# Nanobody mutations against 4a-hydroxytetrahydrobiopterin dehydratase

Target, 4a-hydroxytetrahydrobiopterin dehydratase: MLMNLAEISKRMQRLKGWALEQNSIEKIFEFSSFKRAINFVNQVADIAENKEHHPDMIISYRIVRLSLSTHSEKTVTEKDFEVAEEIDKISL

Starting nanobody, numbered sequentially along the chain: QVQLVESGGGLVRTGGSLRLSCAASGSNSSISRAKWYRQAPGLQREWIATIYQLEGTEYASSVEGRFTGSRENEETVYLYLNNLEPEDTAVYYCEVINLLLRKTYWGQGTQVTVSS

Folding the sequences together gives this model.
């Protein structure tokens, strides 16, 4: 489902520290240890499987970069925001 | 360009409390991770606390149990100073990293003075 710019802007305001790129929304996380980063990645995986919508994930030691886009639409959609909002609820 | 401002310092009696604030402003000013430091006259800068996005705050043993770090939102963090002692007198600094910009920022510091 395609979103107009006003809808995207409104949904971005509900997110915590995500950046809007041309075709994606992105966030970078730093953790106190590699195992904490992996624990977080596993929780993201659970969300992604439940929502049937998966981010790109880059793990560099204690740093995790997440990128969400709807590849079939070549842009961000409601699904990207739904997953990002659930990710923002993760507590470690 | 991100600007970082510490505030909330002041003069307080032994046993008192203060809340320090570290606020980032400017475009793309999100705080990925913040650290609090302090520096008393004639001493080296001392790490006090690290505030992450999702994890609990880490503390130096010298302040654990008395100081509490927290995140207000993506641009502002706090350090609550409780049961203050004269030895806590120092300039308190906030160091933040913005990982999307790959930049680290320091504020100019806020003075805390604890009197007997």

All structures and binding outcomes here come from prediction, and none was measured.

1. S30T in CDR1 and L54V in CDR2 were introduced together, and the variant ranked higher than the starting nanobody. Position 30 only grazed target G17, whether as serine or threonine. L54 had rested against target F29, F31, F40 and L92, and the shorter V54 kept these contacts while adding I90 and S91. Binder L99 also picked up target F29. A compact side chain may have settled better into this largely hydrophobic patch, although neither mutation was tested alone. Both were carried into the parent sequence.

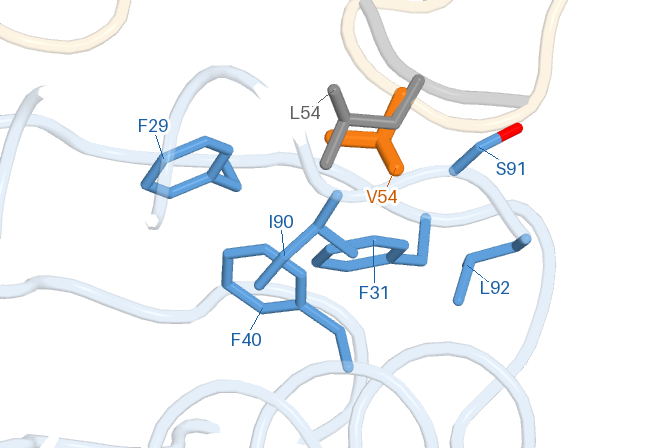
L54V beside target F29, F31, F40, I90, S91 and L92, with the old side chain in gray, the new one in orange and target residues in blue. Here and below, any dashes link polar atoms that lie close in one sampled model; the text goes by what most predictions agree on, which may be fewer bonds.

2. The next step paired R33S with V54D and was predicted to weaken binding sharply. In the parent sequence, R33 of CDR1 formed a salt bridge with target E30, and V54 sat among the phenylalanines. The variant could not be placed reliably on the target. Serine cannot make that salt bridge, and burying an aspartate in a hydrophobic patch costs hydration, so either change could have been responsible. Both were discarded.

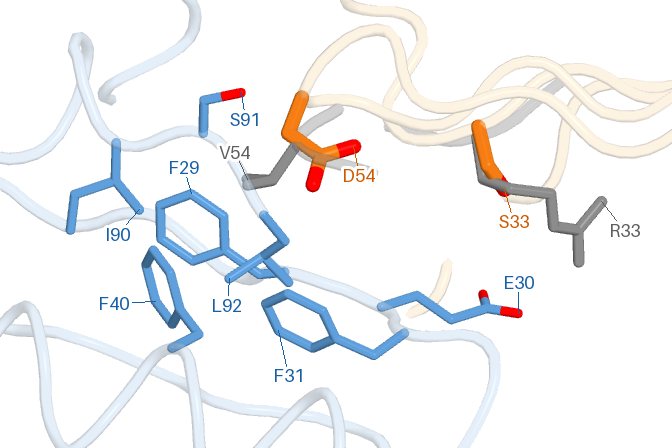
V54D and R33S, with the variant laid onto the earlier design's pose, near target F29, E30, F31 and F40.

3. With L99N in CDR3, the design ranked far below the parent sequence. L99 had lain along I28, F29 and E30 of a target strand, whereas the asparagine variant had no dependable binding mode. Asparagine is close to leucine in size but polar, which suggested that the site needed a nonpolar surface. Leucine stayed.

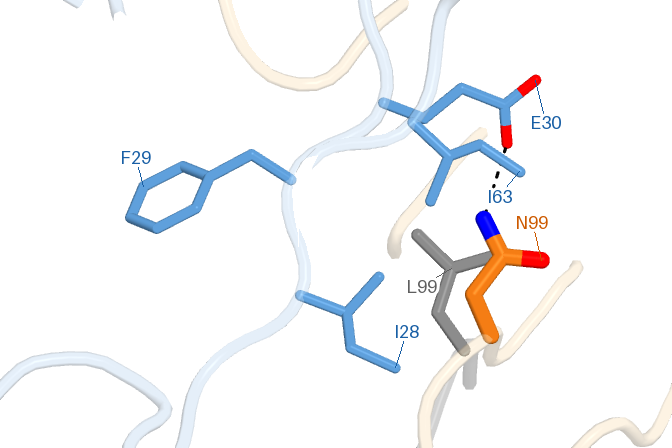
L99N with target I28, F29, E30 and I63.

4. R33L, made on its own, was predicted to be strongly beneficial. The salt bridge to target E30 gave way to a simple packing contact with the same residue. Binder Q53 gained hydrogen bonds to the backbone of target I28 and E30, and binder L100 reached target K27, while L99 lost touch with E30. An exposed salt bridge often contributes little, and replacing the long arginine with leucine plausibly let CDR2 seat better against the strand. L33 became part of the parent sequence.

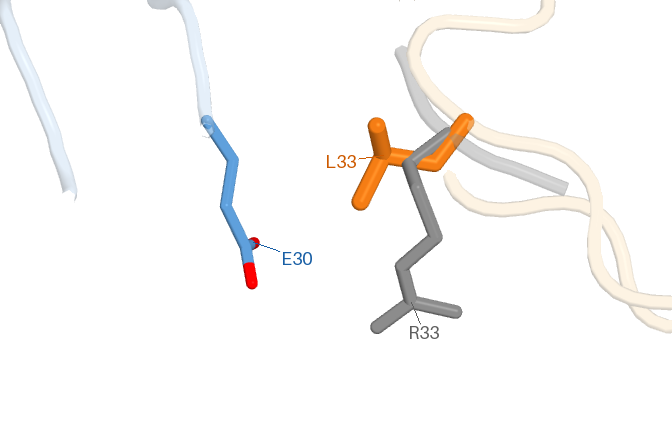
R33L next to target E30.

5. L33G ranked much lower than this new parent sequence. Glycine removed the side chain that had leaned on target E30, and no convincing complex emerged. The benefit of leucine therefore seemed to involve its own bulk as well as the removal of arginine, though glycine may also have loosened the binder's backbone. The mutation was dropped.

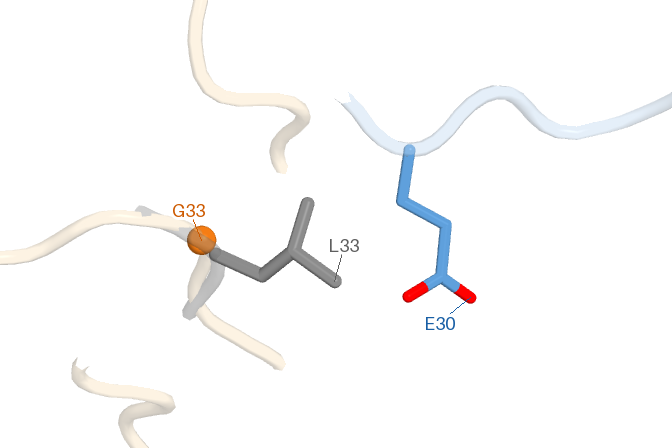
L33G near target E30, with the variant laid onto the earlier design's pose.

6. Combining L33R with T57V in CDR2 was predicted to be strongly deleterious. Arginine touched target E30 and restored the salt bridge, but binder Q53 lost its hydrogen bonds to the I28 and E30 backbone and its contact with F29. Position 57 had no consistent contact with the target as either threonine or valine. Suspicion fell on the arginine, though this step could not separate the two mutations, and neither was kept.

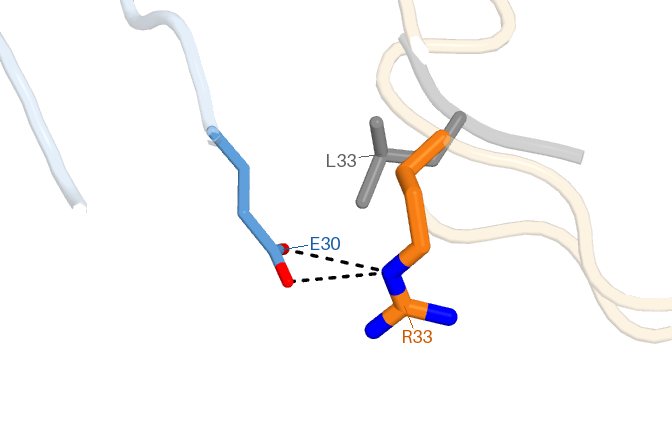
L33R next to target E30.

7. Y52N in CDR2 was predicted to weaken binding greatly. The tyrosine had covered target E30, F31 and S32. With asparagine, the nanobody docked differently, and N52 hydrogen bonded to target S9 and Q13 and lay against Q13. Those bonds belonged to another arrangement and evidently did not compensate. The broad aromatic ring probably helped hold the original orientation, and Y52 was retained.

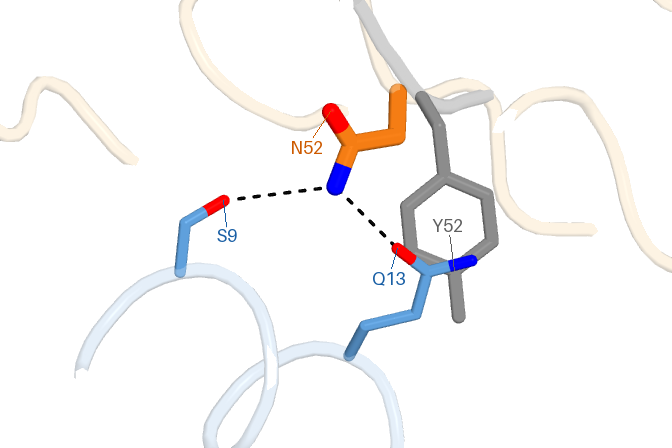
Y52N with target S9 and Q13, with the old binder laid onto the new pose.

8. The L99V variant ranked well below the parent sequence, by a large margin. L99 was contacting target I28 and F29, and with valine the placement of the nanobody became uncertain. Hydrophobicity alone was apparently insufficient here. Valine is shorter and branches nearer the backbone, so it may not have matched leucine's reach and shape. It was not adopted.

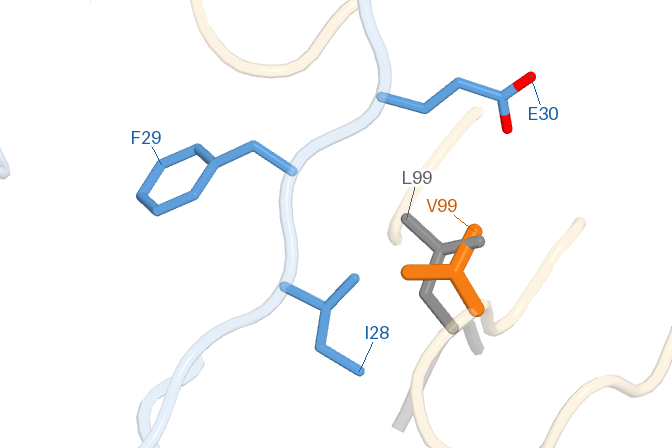
L99V with target I28, F29 and E30.

9. L99G was predicted to be severely deleterious. Where leucine had met target I28 and F29, glycine only brushed I28. The losses extended into CDR2: binder Y52 left target E30, and Q53 lost both F29 and its hydrogen bond to the I28 backbone. This suggested that L99 helped position the neighboring loop as well as making its own contacts. The parent sequence stood.

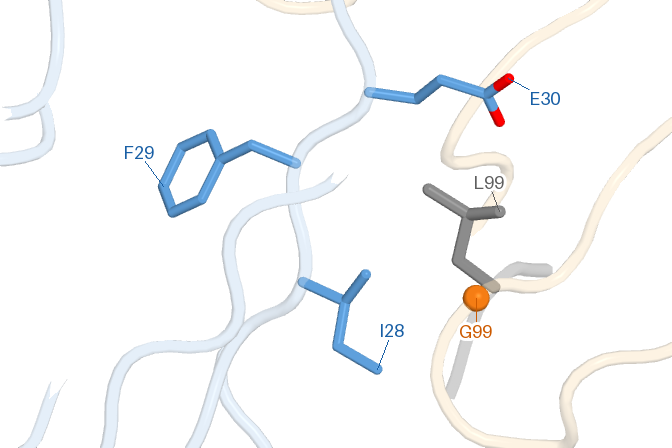
L99G with target I28, F29 and E30.

10. L100W in CDR3 was predicted to strengthen binding. Leucine had contacted target A19, E26, K27 and I28. Tryptophan kept A19, E26 and I28, gave up K27 and extended to E21 and R65, while binder L99 regained target E30. The wide indole ring likely suited this surface because it could cover both the nonpolar residues and the aliphatic stems of the charged ones. W100 was carried forward.

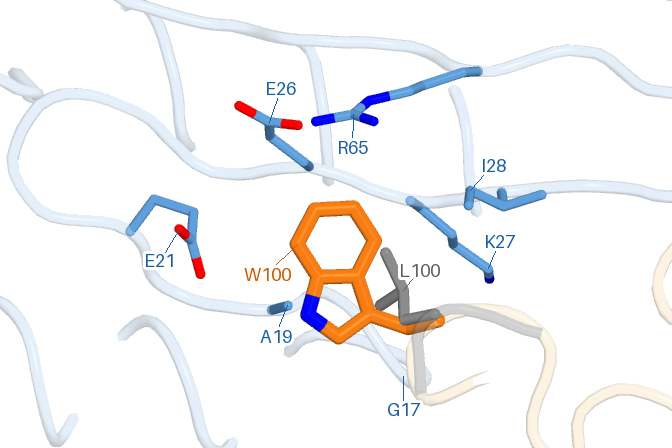
L100W among target G17, A19, E21, E26, K27, I28 and R65.

11. On that background, L33A ranked far lower. Alanine made only a glancing contact with target E30. Binder Y52 also lost E30, and Q53 lost F29 and the hydrogen bond to the I28 backbone. New contacts from binder L99 to target I63 and from W100 to K27 did not make up the difference. A methyl group seemed too small to support this part of the interface, so L33 remained.

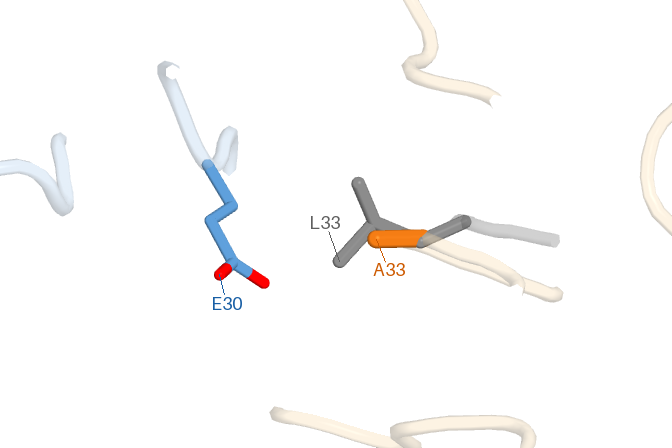
L33A next to target E30.

12. For Q53Y in CDR2, the prediction was a large weakening of binding. Glutamine had hydrogen bonded to the backbone of target I28 and E30 and rested against F29. Tyrosine instead lay against target K16 and K27 and hydrogen bonded to the K16 backbone. The ring presumably could not take the place of the slender amide along the strand, and the mutation was set aside.

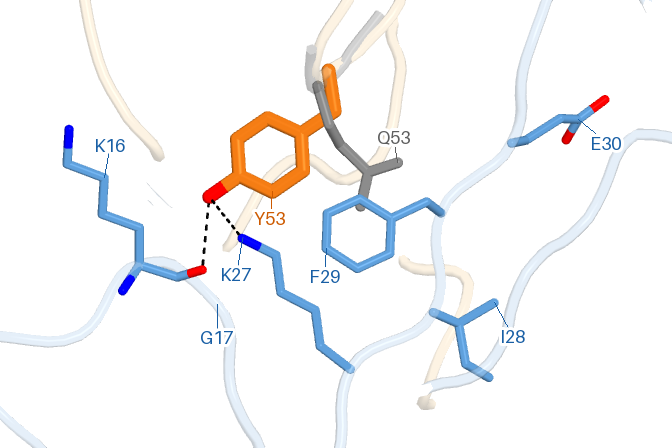
Q53Y with target K16, G17, K27, I28, F29 and E30.

13. L33R, now without T57V, ranked far below the parent sequence. The salt bridge to target E30 returned in place of leucine's packing, and binder Y52 lost its contact with E30. Arginine alone was thus enough to cause a large drop, in agreement with steps 4 and 6. Fit around this glutamate appeared to matter more than pairing its charge, and leucine was kept.

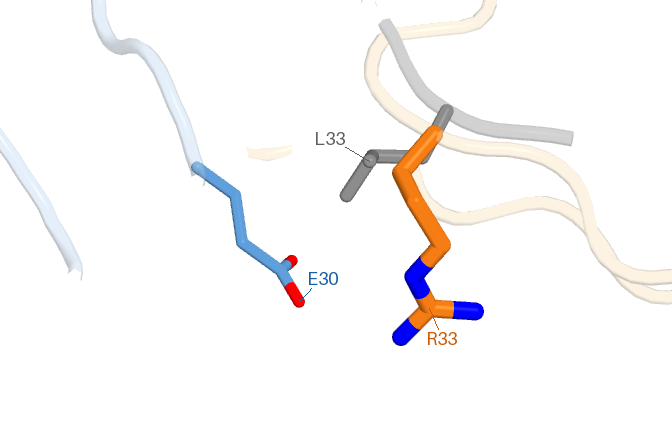
L33R next to target E30.

14. L99R was predicted to be highly deleterious. Arginine kept the contact with target I28 and formed a salt bridge with E30, but no longer touched F29. Binder L33 and Y52 both lost E30, and W100 exchanged target E21 for K27. The new charge pair may have disturbed the packing that the other binder residues made around E30. The parent sequence was unchanged.

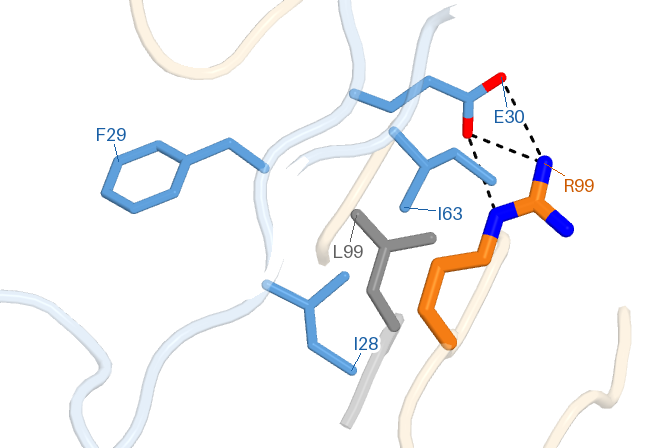
L99R with target I28, F29, E30 and I63.

15. With Q53S, the nanobody ranked much lower. Serine still contacted target F29 and hydrogen bonded to the E30 backbone, but the bond to I28 was gone. Binder E55 lost target F31 and its hydrogen bonds to S32. Elsewhere, binder T30 met target G17, and framework E74 formed a salt bridge with target K27 while approaching the like-charged D88. The short side chain may have shifted the whole binder, suggesting that glutamine's length mattered along with its polarity. Q53 was retained.

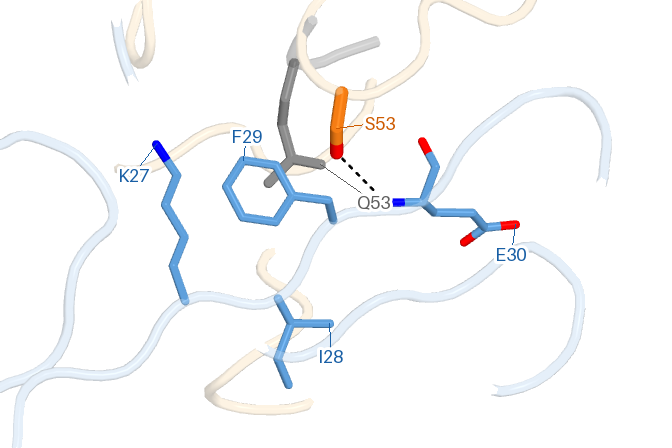
Q53S with target K27, I28, F29 and E30.

16. E58S in CDR2 together with W100Y was predicted to be neutral. E58 had only skimmed target S32, and serine made no persistent contact. Y100 stayed against target A19 and E26 and hydrogen bonded to E21, but lacked tryptophan's contacts with I28 and R65. The hydrogen bond may have offset the smaller ring, although a compensating effect of E58S could not be excluded. The parent sequence was left as it was.

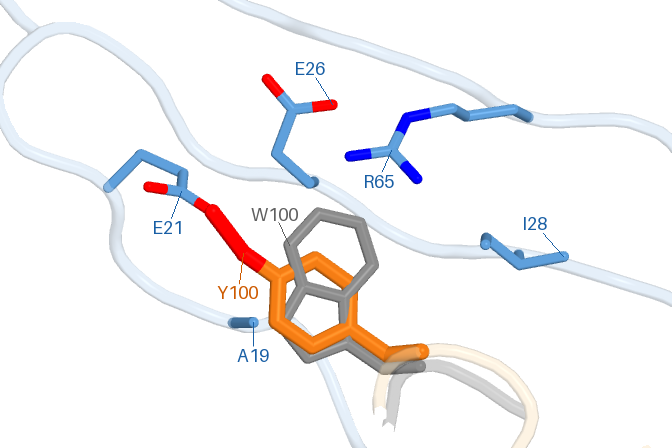
W100Y with target A19, E21, E26, I28 and R65.

17. L33H and L99W, made together, were predicted to weaken binding drastically. Both leucines had touched target E30, with L99 also covering I28 and F29, and the variant yielded no trustworthy docking. Rigid rings may have fitted poorly in these spaces, but the effect could not be assigned to either mutation. Neither was taken forward.

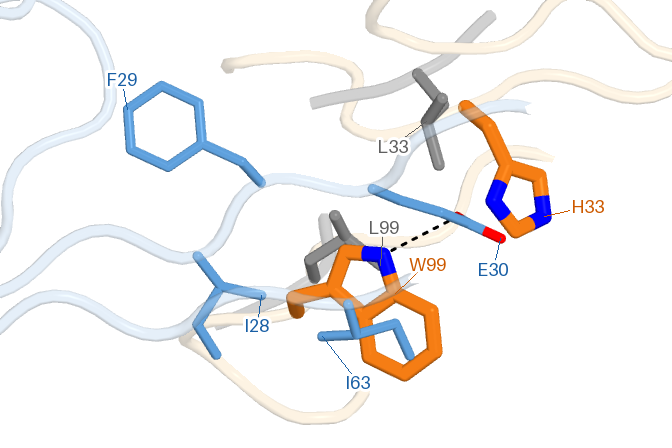
L99W and L33H with target I28, F29, E30 and I63.

The best design was the one from step 10, carrying S30T, R33L, L54V and L100W. It ranked far higher than the starting nanobody, and its interface was predicted with confidence.

Final sequence: QVQLVESGGGLVRTGGSLRLSCAASGSNSTISLAKWYRQAPGLQREWIATIYQVEGTEYASSVEGRFTGSRENEETVYLYLNNLEPEDTAVYYCEVINLWLRKTYWGQGTQVTVSS

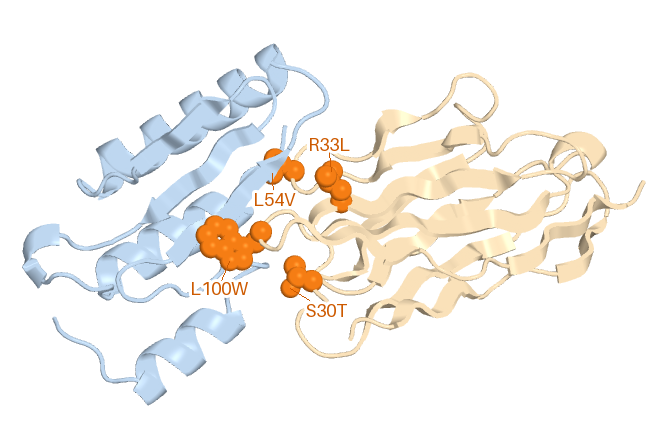
The final complex, with the target in pale blue, the binder in pale orange and side chains that differ from the start as orange spheres.

The predictions favored a binder that fitted closely along the target strand from I28 to E30. They preferred leucine at binder positions 33 and 99, the aromatic Y52 over target E30, F31 and S32, and Q53 for hydrogen bonds to the strand's backbone. On one side, the hydrophobic V54 occupied the patch formed by target F29, F31, F40, I90 and L92. Beside it E55, which was never varied, hydrogen bonded to target S32 and formed a salt bridge with R36. On the other side, the predictions favored a large aromatic residue at binder position 100, against target A19, E21 and E26: tryptophan, or possibly tyrosine.

They disfavored arginine at binder position 33 or 99, even though it paired with target E30, as well as shrinking either leucine, replacing Y52 with asparagine, or exchanging Q53 for a ring or a short side chain. Aspartate at 54 and rings at 33 or 99 also looked unpromising, though they were seen only in double mutants.